# Nanobody variants against a GIY-YIG domain-containing protein

Target, a GIY-YIG domain-containing protein from Ermolyevavirinae: MKLTHIIEQADKHGDFYLYYRKHTGKGTTYLVGTTDFDNKYIQAKHASGKAGVRANLSLESAQAEAASENGILVFSWTNDKFRLIHAQDVRRMSPLAAELRNGRNR

Starting nanobody (VHH): EVQLVESGGGLVQPGGSLRLSCAASGFFLEYRGTSWVRQAPGKGLEWIGRIWPSGSTDYNPSLKSLVTISRDNSKNTLYLQMNSLRAEDTATYYCARGRSYRSGNLKIWGQGTTVTVSS

Predicted structure:
């Protein structure tokens, strides 16, 4: 998929399934993630320095670095850390809307 | 440093047209949903519209016939074309974006540019 489309879908969905090609095998896997990094839990994970983005690298800069590699930076609820997913590996995305927890109104 | 800088405001006669610019630095507009918002003197904020990373646009239904949002990725600049201007379009015009990839919850704002519609 095009990176601009992936970013736009992530923005529109809020929380999403992201389906992507596995690096170490055949086929497609998924993560549940978000790009809404203002979330307090995600900010704390970033500040810890242990979630895939160094604490002293701003998330704005990390997003720019991911884009320079044709990738999207997401926070994975599935992996409890930031992930870089390259646009060429993305197969499809879908919203978590049907599984949205009560009180996630935006 | 992330910045948005609006320009192109001024005095214009009723019925006139004006194009505002928003120069972005420290990020690429191509990878952010970015909005235009205005505030008339003594009034609340009024959302005008948004351009998505794909280049598609959403507009406030009450303003849709009067405005066009566009983007020049090579200049990292967002535009607002306004036509058939009236006195009620007198306002400070801002461009704004979210802090993350999310285009809602506008957190980063320009200084604004003032448009005055008067004969």
């Amino acid at each position: 998929m095009k990176l601009t489309h992936i970013i736009e879908q992530a923005d529109k969905h809020g929380d999403f399934y992201l389906y992507y090609r596995k690096h170490t095998g055949k086929g497609t896997t998924y993560l549940v993630g978000t790009t809404d990094f203002d979330n307090k839990y995600i900010q704390a994970k970033h500040a810890s320095g242990k979630a895939g983005v160094r604490a002293n690298l701003s998330l704005e800069s990390a997003q720019a670095e991911a884009a320079s590699e044709n990738g999207i930076l997401v926070f994975s609820w599935t992996n409890d850390k930031f992930r870089l997913i390259h646009a060429q590996d993305v197969r499809r995305m879908s919203p978590l809307a049907a599984e949205l927890r009560n009180g996630r109104n935006r | 440093e992330v910045q948005l800088v609006e320009s192109g405001g001024g005095l214009v006669q009723p019925g006139g047209s004006l194009r505002l610019s928003c120069a972005a630095s420290g990020f690429f507009l191509e990878y952010r949903g970015t909005s235009w918002v205005r505030q008339a003197p003594g009034k609340g904020l009024e959302w005008i519209g948004r351009i998505w990373p794909s280049g598609s646009t959403d507009y406030n239904p009450s303003l849709k016939s009067l405005v066009t949002i566009s983007r020049d990725n090579s200049k990292n600049t967002l535009y607002l074309q306004m036509n058939s201007l009236r006195a009620e379009d007198t306002a400070t015009y801002y461009c704004a974006r979210g802090r993350s990839y999310r285009s809602g919850n506008l957190k980063i704002w320009g200084q604004g540019t003032t448009v005055t519609v008067s004969s």

The site comprised the target's N-terminal helix (Leu3 to Lys12), a loop (Thr35 to Asp38), the helical residues Glu60, Gln63 and Ala67, and Ile72 on a strand. It mixed acidic side chains with nonpolar ones, and all three nanobody CDRs reached it. Numbering runs sequentially along each chain and follows no antibody scheme.

All structures and shifts in binding were computed predictions, and none was checked by experiment. Each mutant was made from the working design, the best nanobody up to that point, and compared with it.

## Tyr101→Arg

Tyr101 in CDR3 rested against target Ile7, Thr35, Gln63 and Ile72. With arginine there, the nanobody was predicted to bind far worse. No reliable pose emerged, but a flexible, charged side chain probably made a poor substitute for a ring on this partly nonpolar surface.

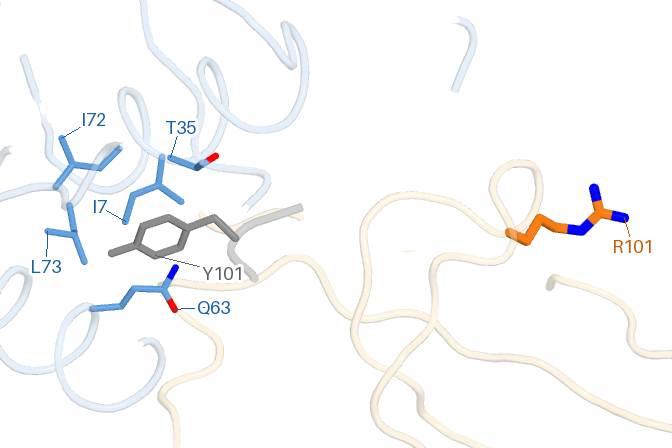
Tyr101→Arg laid onto the earlier pose, with the old side chain gray, the new one orange, and target Ile7, Thr35, Gln63 and Ile72 blue. Each close-up shows one of several predicted models, with close polar atoms joined by dashes; the discussion ignores those that don't recur across predictions.

## Ser103→Tyr

Ser103 in CDR3 hydrogen-bonded to target Asp11 through its backbone and side chain. Predicted binding was far worse with tyrosine, and the mutant could not be placed with confidence. The ring may have been too large for so close an approach.

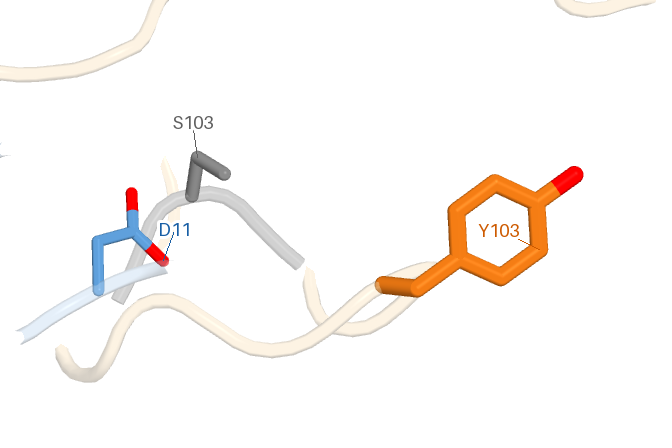
Ser103→Tyr laid onto the earlier pose beside target Asp11.

## Arg32→Tyr

Arg32 in CDR1 formed a salt bridge with target Glu60 and a hydrogen bond to target Gln63. The tyrosine mutant was predicted to bind much worse. Its position was uncertain, though losing a positive charge beside an acid was a plausible cause.

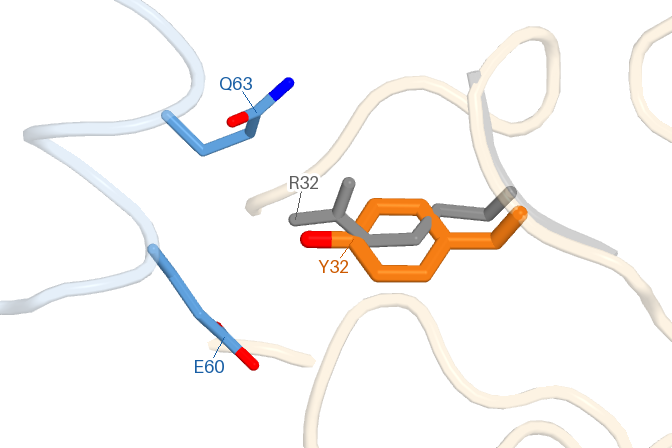
Arg32→Tyr with target Glu60 and Gln63.

## Ser54→Thr

Ser54 in CDR2 made backbone and side-chain hydrogen bonds to target Glu8. The threonine mutant was predicted to bind better and became the working design. Thr54 kept those bonds and also nestled against target Thr4, His5 and Glu8. Its extra methyl group likely improved the fit to the helix while the hydroxyl stayed available to the acid.

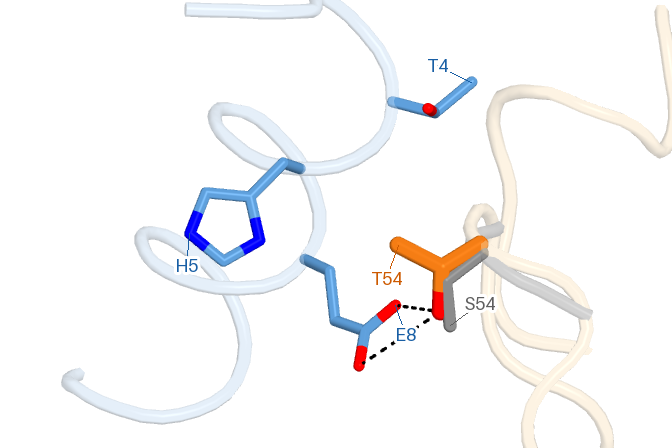
Ser54→Thr with target Thr4, His5 and Glu8.

## Thr54→Arg

The new Thr54 lay against target Thr4, His5 and Glu8, hydrogen-bonding to the last. Arginine made predicted binding far worse and left no dependable pose. Although its charge complemented the glutamate, the spot seemed to need a short side chain with a hydroxyl.

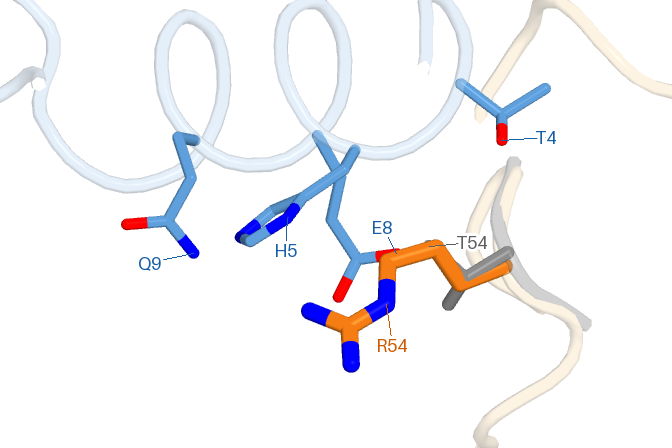
Thr54→Arg with target Thr4, His5, Glu8 and Gln9.

## Arg102→Tyr

Arg102 in CDR3 hydrogen-bonded to the backbone of target Asp11 and leaned on target Asp36. This mutant was predicted to bind worse and was set aside. Tyr102 touched both aspartates but lacked the hydrogen bond, suggesting that surface contact could not replace arginine's bonding and charge.

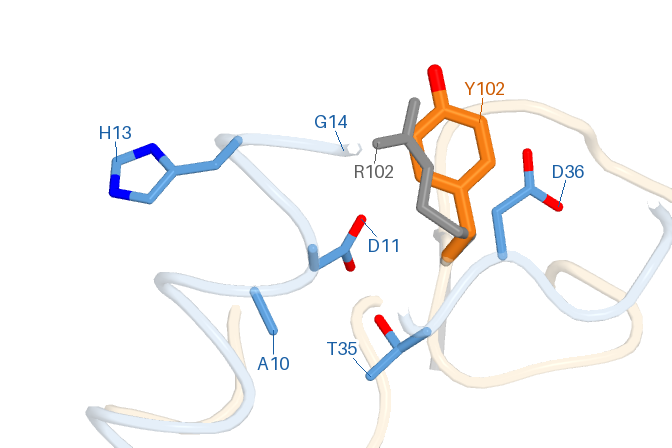
Arg102→Tyr near target Asp11, Gly14 and Asp36.

## Ser103→His

Ser103, still hydrogen-bonded to target Asp11, was changed to histidine. The result was far worse predicted binding, with no trustworthy placement. Histidine, like tyrosine, can donate a hydrogen bond, so ring bulk was the likelier problem in both cases.

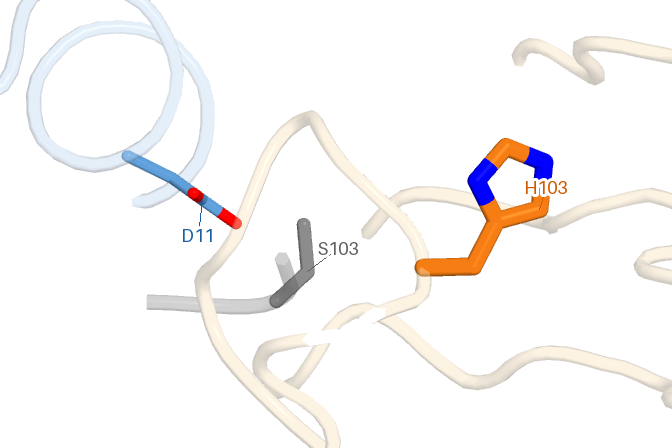
Ser103→His laid onto the earlier pose beside target Asp11.

## Ser100→Tyr

Ser100 in CDR3 hydrogen-bonded to the backbone of target Thr35 and sat against target Phe37. The tyrosine version was predicted to bind far worse. No convincing complex formed, perhaps because the long phenolic side chain could not fit against the target loop.

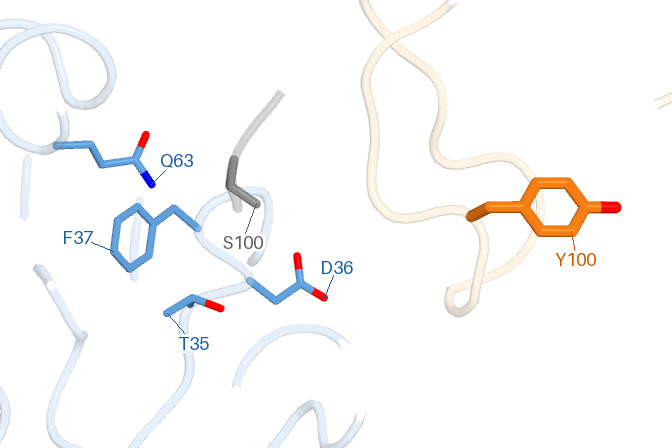
Ser100→Tyr laid onto the earlier pose near target Thr35, Asp36, Phe37 and Gln63.

## Asn105→Arg

Asn105 in CDR3 only grazed target Asp38. Arginine left predicted binding about the same and was not kept. It found no lasting partner, which suggested that positive charge merely near this acidic site added little.

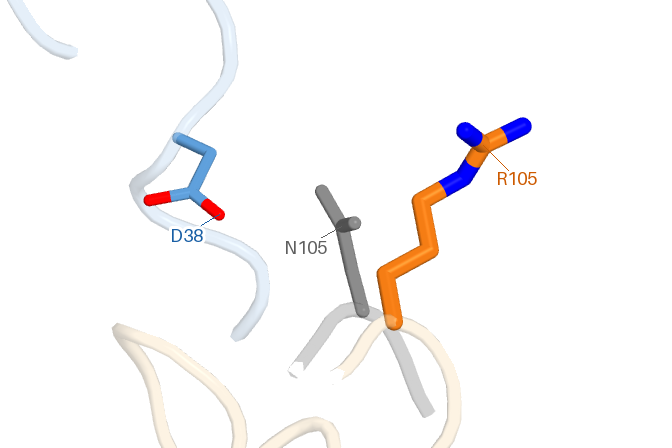
Asn105→Arg with target Asp38.

## Arg99→Lys

Arg99 in CDR3 lay against target Asp38 and formed a salt bridge with it. The lysine mutant was predicted to bind about as well, so Arg99 stayed. Lys99 just brushed target Asp38 and Glu60, while nanobody Arg102 gained salt bridges to target Asp11 and Asp36. Those gains may have offset the loss.

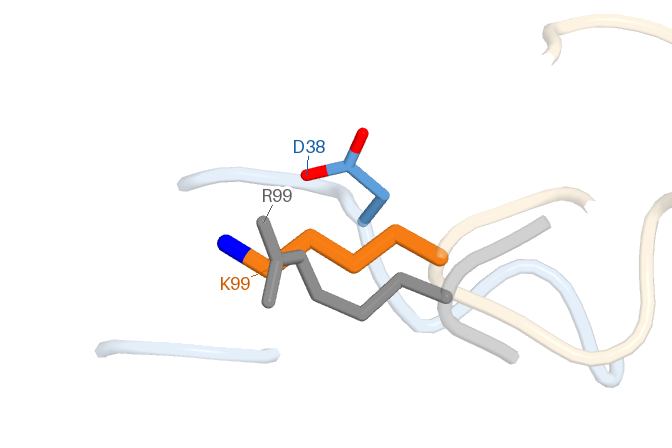
Arg99→Lys with target Asp38.

## Ser100→Asn

Ser100, which met target Phe37 and the backbone of target Thr35, was changed to asparagine. Predicted binding was essentially unchanged, and serine was retained. Asn100 still touched Phe37 but hydrogen-bonded to target Asp38 instead, and nanobody Arg102 gained a salt bridge to target Asp36. This looked like a roughly even exchange of polar contacts.

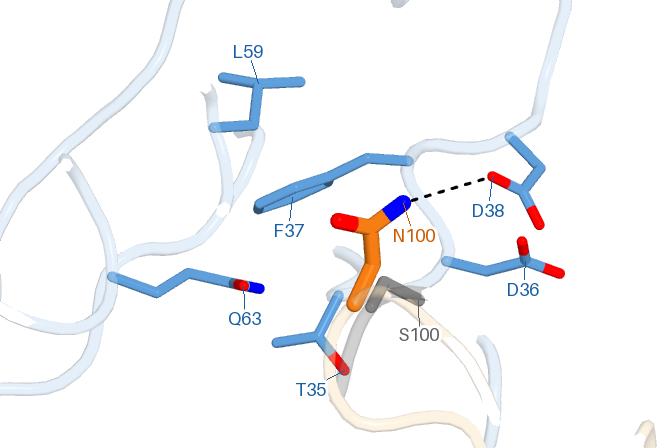
Ser100→Asn beside the target loop from Thr35 to Asp38.

## Tyr31→Arg

Tyr31 in CDR1 covered target Leu3, Thr4, Ile7 and Ala67. Binding was predicted to be far worse with arginine, and the model settled on no clear pose. This largely nonpolar patch probably suited an aromatic ring much better than a charged group.

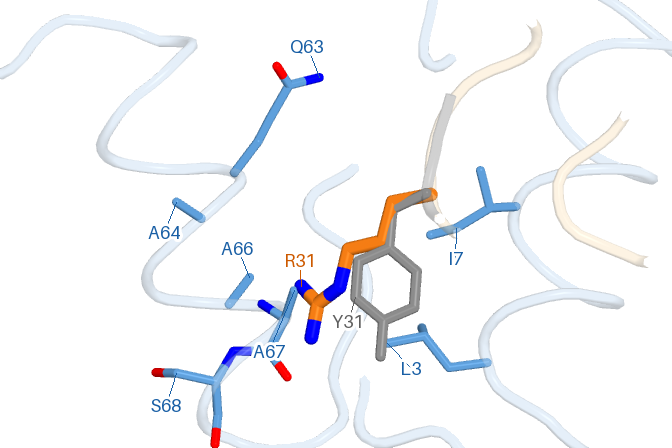
Tyr31→Arg laid onto the earlier pose near target Leu3, Ile7 and Ala67.

## Gly33→Arg

Gly33 in CDR1 had no persistent contact with the target. The arginine mutant was predicted to bind better and became the working design, with Thr54 retained.

Arg33 formed a salt bridge with target Asp11, and nanobody Arg102 gained contact with target Gly14. Meanwhile, nanobody Ser103 lost its hydrogen bonds to Asp11, and nanobody Arg99 lost its salt bridge to target Asp38. Giving Asp11 a charged partner apparently outweighed those losses.

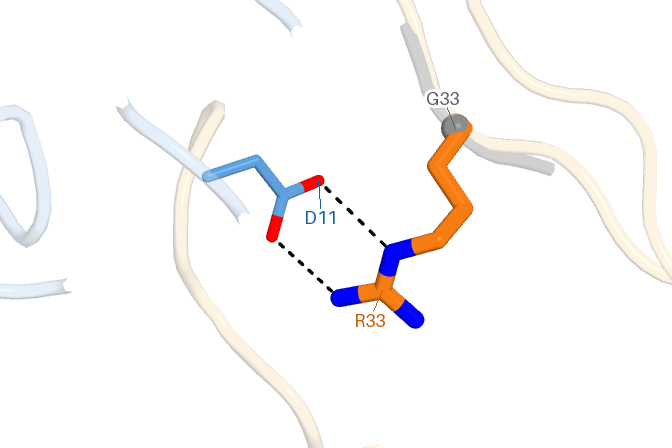
Gly33→Arg with target Asp11.

## Glu30→Tyr

Glu30 in CDR1 rested on target Thr4. With tyrosine, the nanobody was predicted to bind far worse. Tyr30 reached target Thr4, Ile7 and Ala67, but the nanobody sat in a different pose. The new ring may have competed for the patch that nanobody Tyr31 had occupied, gaining local contact at the expense of the overall fit.

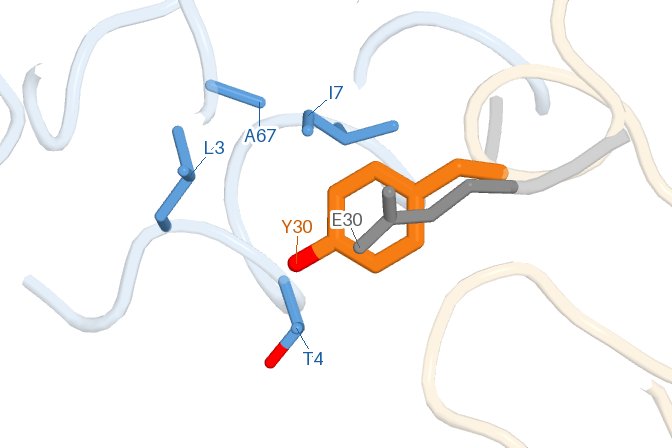
Glu30→Tyr with the old nanobody laid onto the new pose, near target Leu3, Thr4, Ile7 and Ala67.

## Arg32→Tyr alongside Arg33 and Thr54

In the updated working design, Arg32 still paired with target Glu60 and hydrogen-bonded to target Gln63. Tyrosine again gave far worse predicted binding and an unresolved pose. Nanobody Arg33 seemingly could not cover for its neighbor, perhaps because it faced a different acid.

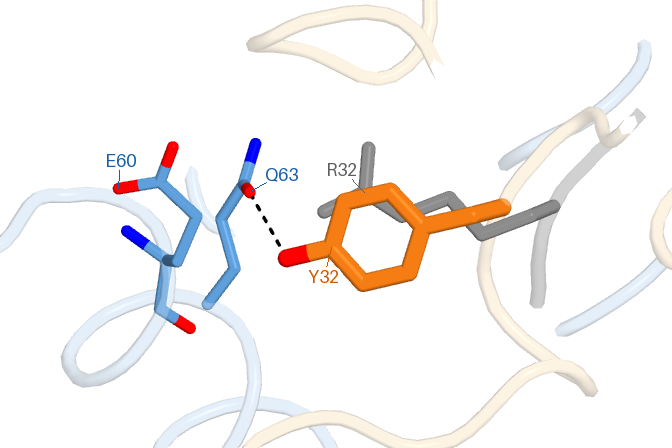
Arg32→Tyr with target Glu60 and Gln63.

## Phe27→Ile

Phe27 in CDR1 made only glancing contact with target Glu60. The isoleucine mutant was predicted to bind far worse and could not be reliably positioned. So faint a contact did not explain the result, though the ring may have supported the shape of CDR1.

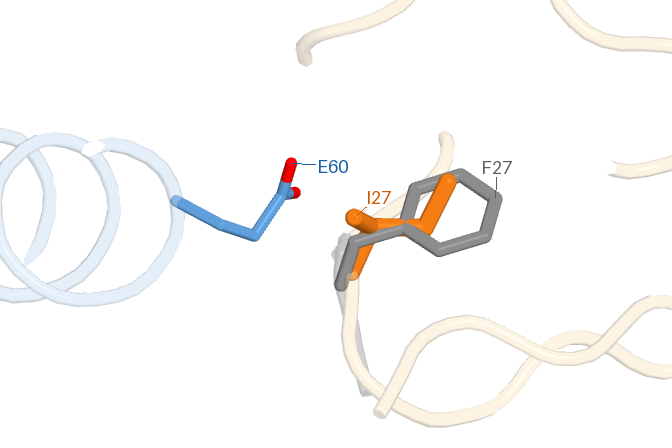
Phe27→Ile laid onto the earlier pose beside target Glu60.

## Tyr31→Gly

Tyr31, lying across target Leu3, Thr4, Ile7 and Ala67, was changed to glycine. Predicted binding was much worse, with no credible pose. Together with the arginine mutant, this pointed to loss of the ring's packing as the shared cause. Glycine may also have loosened the loop.

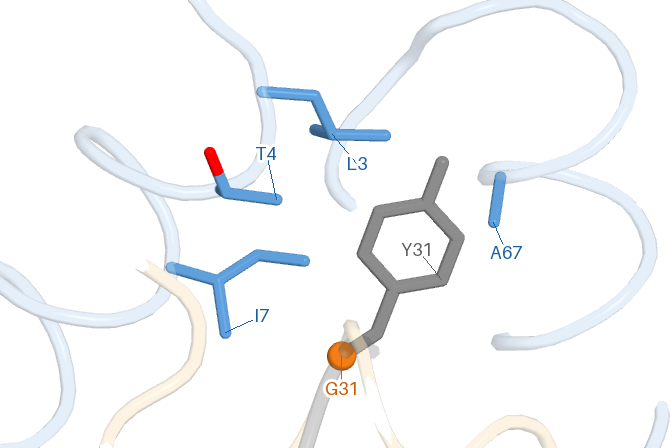
Tyr31→Gly laid onto the earlier pose near target Leu3, Thr4, Ile7 and Ala67.

## Ser100→His

In the working design, Ser100 now only skimmed target Thr35, Asp36, Phe37 and Asp38. The histidine mutant was predicted to bind far better and was carried forward.

His100 pressed against Phe37 and Asp38 and hydrogen-bonded to the latter. Nanobody Arg99 regained its salt bridge to Asp38 while losing its packing there, and nanobody Arg32 lost its hydrogen bond to target Gln63. Histidine plausibly combined asparagine's hydrogen bonding with a ring more compact than tyrosine's. Those two were tried before Arg33 was present, however, so the surroundings may also have mattered.

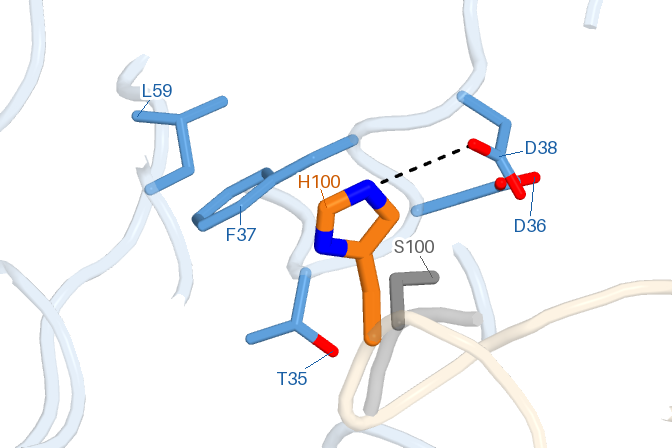
Ser100→His with target Thr35, Asp36, Phe37, Asp38 and Leu59.

## Gly33→Arg, Ser54→Thr and Ser100→His together

The best design overall carried these three changes. It was predicted to bind far better than the starting nanobody, and its interface was modelled with confidence.

Final nanobody: EVQLVESGGGLVQPGGSLRLSCAASGFFLEYRRTSWVRQAPGKGLEWIGRIWPTGSTDYNPSLKSLVTISRDNSKNTLYLQMNSLRAEDTATYYCARGRHYRSGNLKIWGQGTTVTVSS

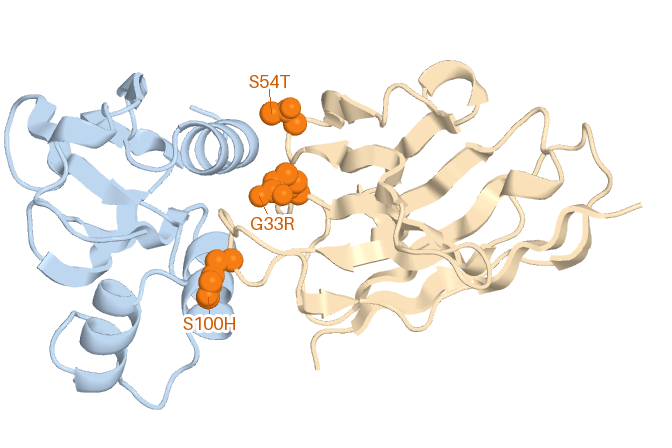
The whole final complex, with the target pale blue, the nanobody pale orange, and its changed side chains Arg33, Thr54 and His100 as orange spheres.

## What the predictions favored

On the target's nonpolar surface around Ile7, the predictions favored aromatic side chains: nanobody Tyr31 toward target Leu3 and Ala67, and nanobody Tyr101 toward target Ile72. Along the N-terminal helix, they favored threonine at nanobody position 54, which both fitted the surface and bonded to target Glu8. Nanobody Trp52 and Pro53 also lined this helix, and nanobody Arg97 paired with target Glu60, but these three were never varied.

At the target's acids, the predictions favored well-placed positive charges and hydrogen-bond donors. Nanobody Arg33 and Arg102 engaged target Asp11, while nanobody His100 and Arg99 engaged target Asp38. Lysine was tolerated at 99 in an earlier design. Nanobody Arg32 and Phe27 appeared worth keeping, although neither was among the final design's main contacts.

The predictions disfavored arginine at nanobody positions 31, 54 and 101, glycine at 31, rings at 103, and tyrosine at 30, 32, 100 or 102. Added charge or bulk seemed to help only where the side chain fitted and reached a specific partner.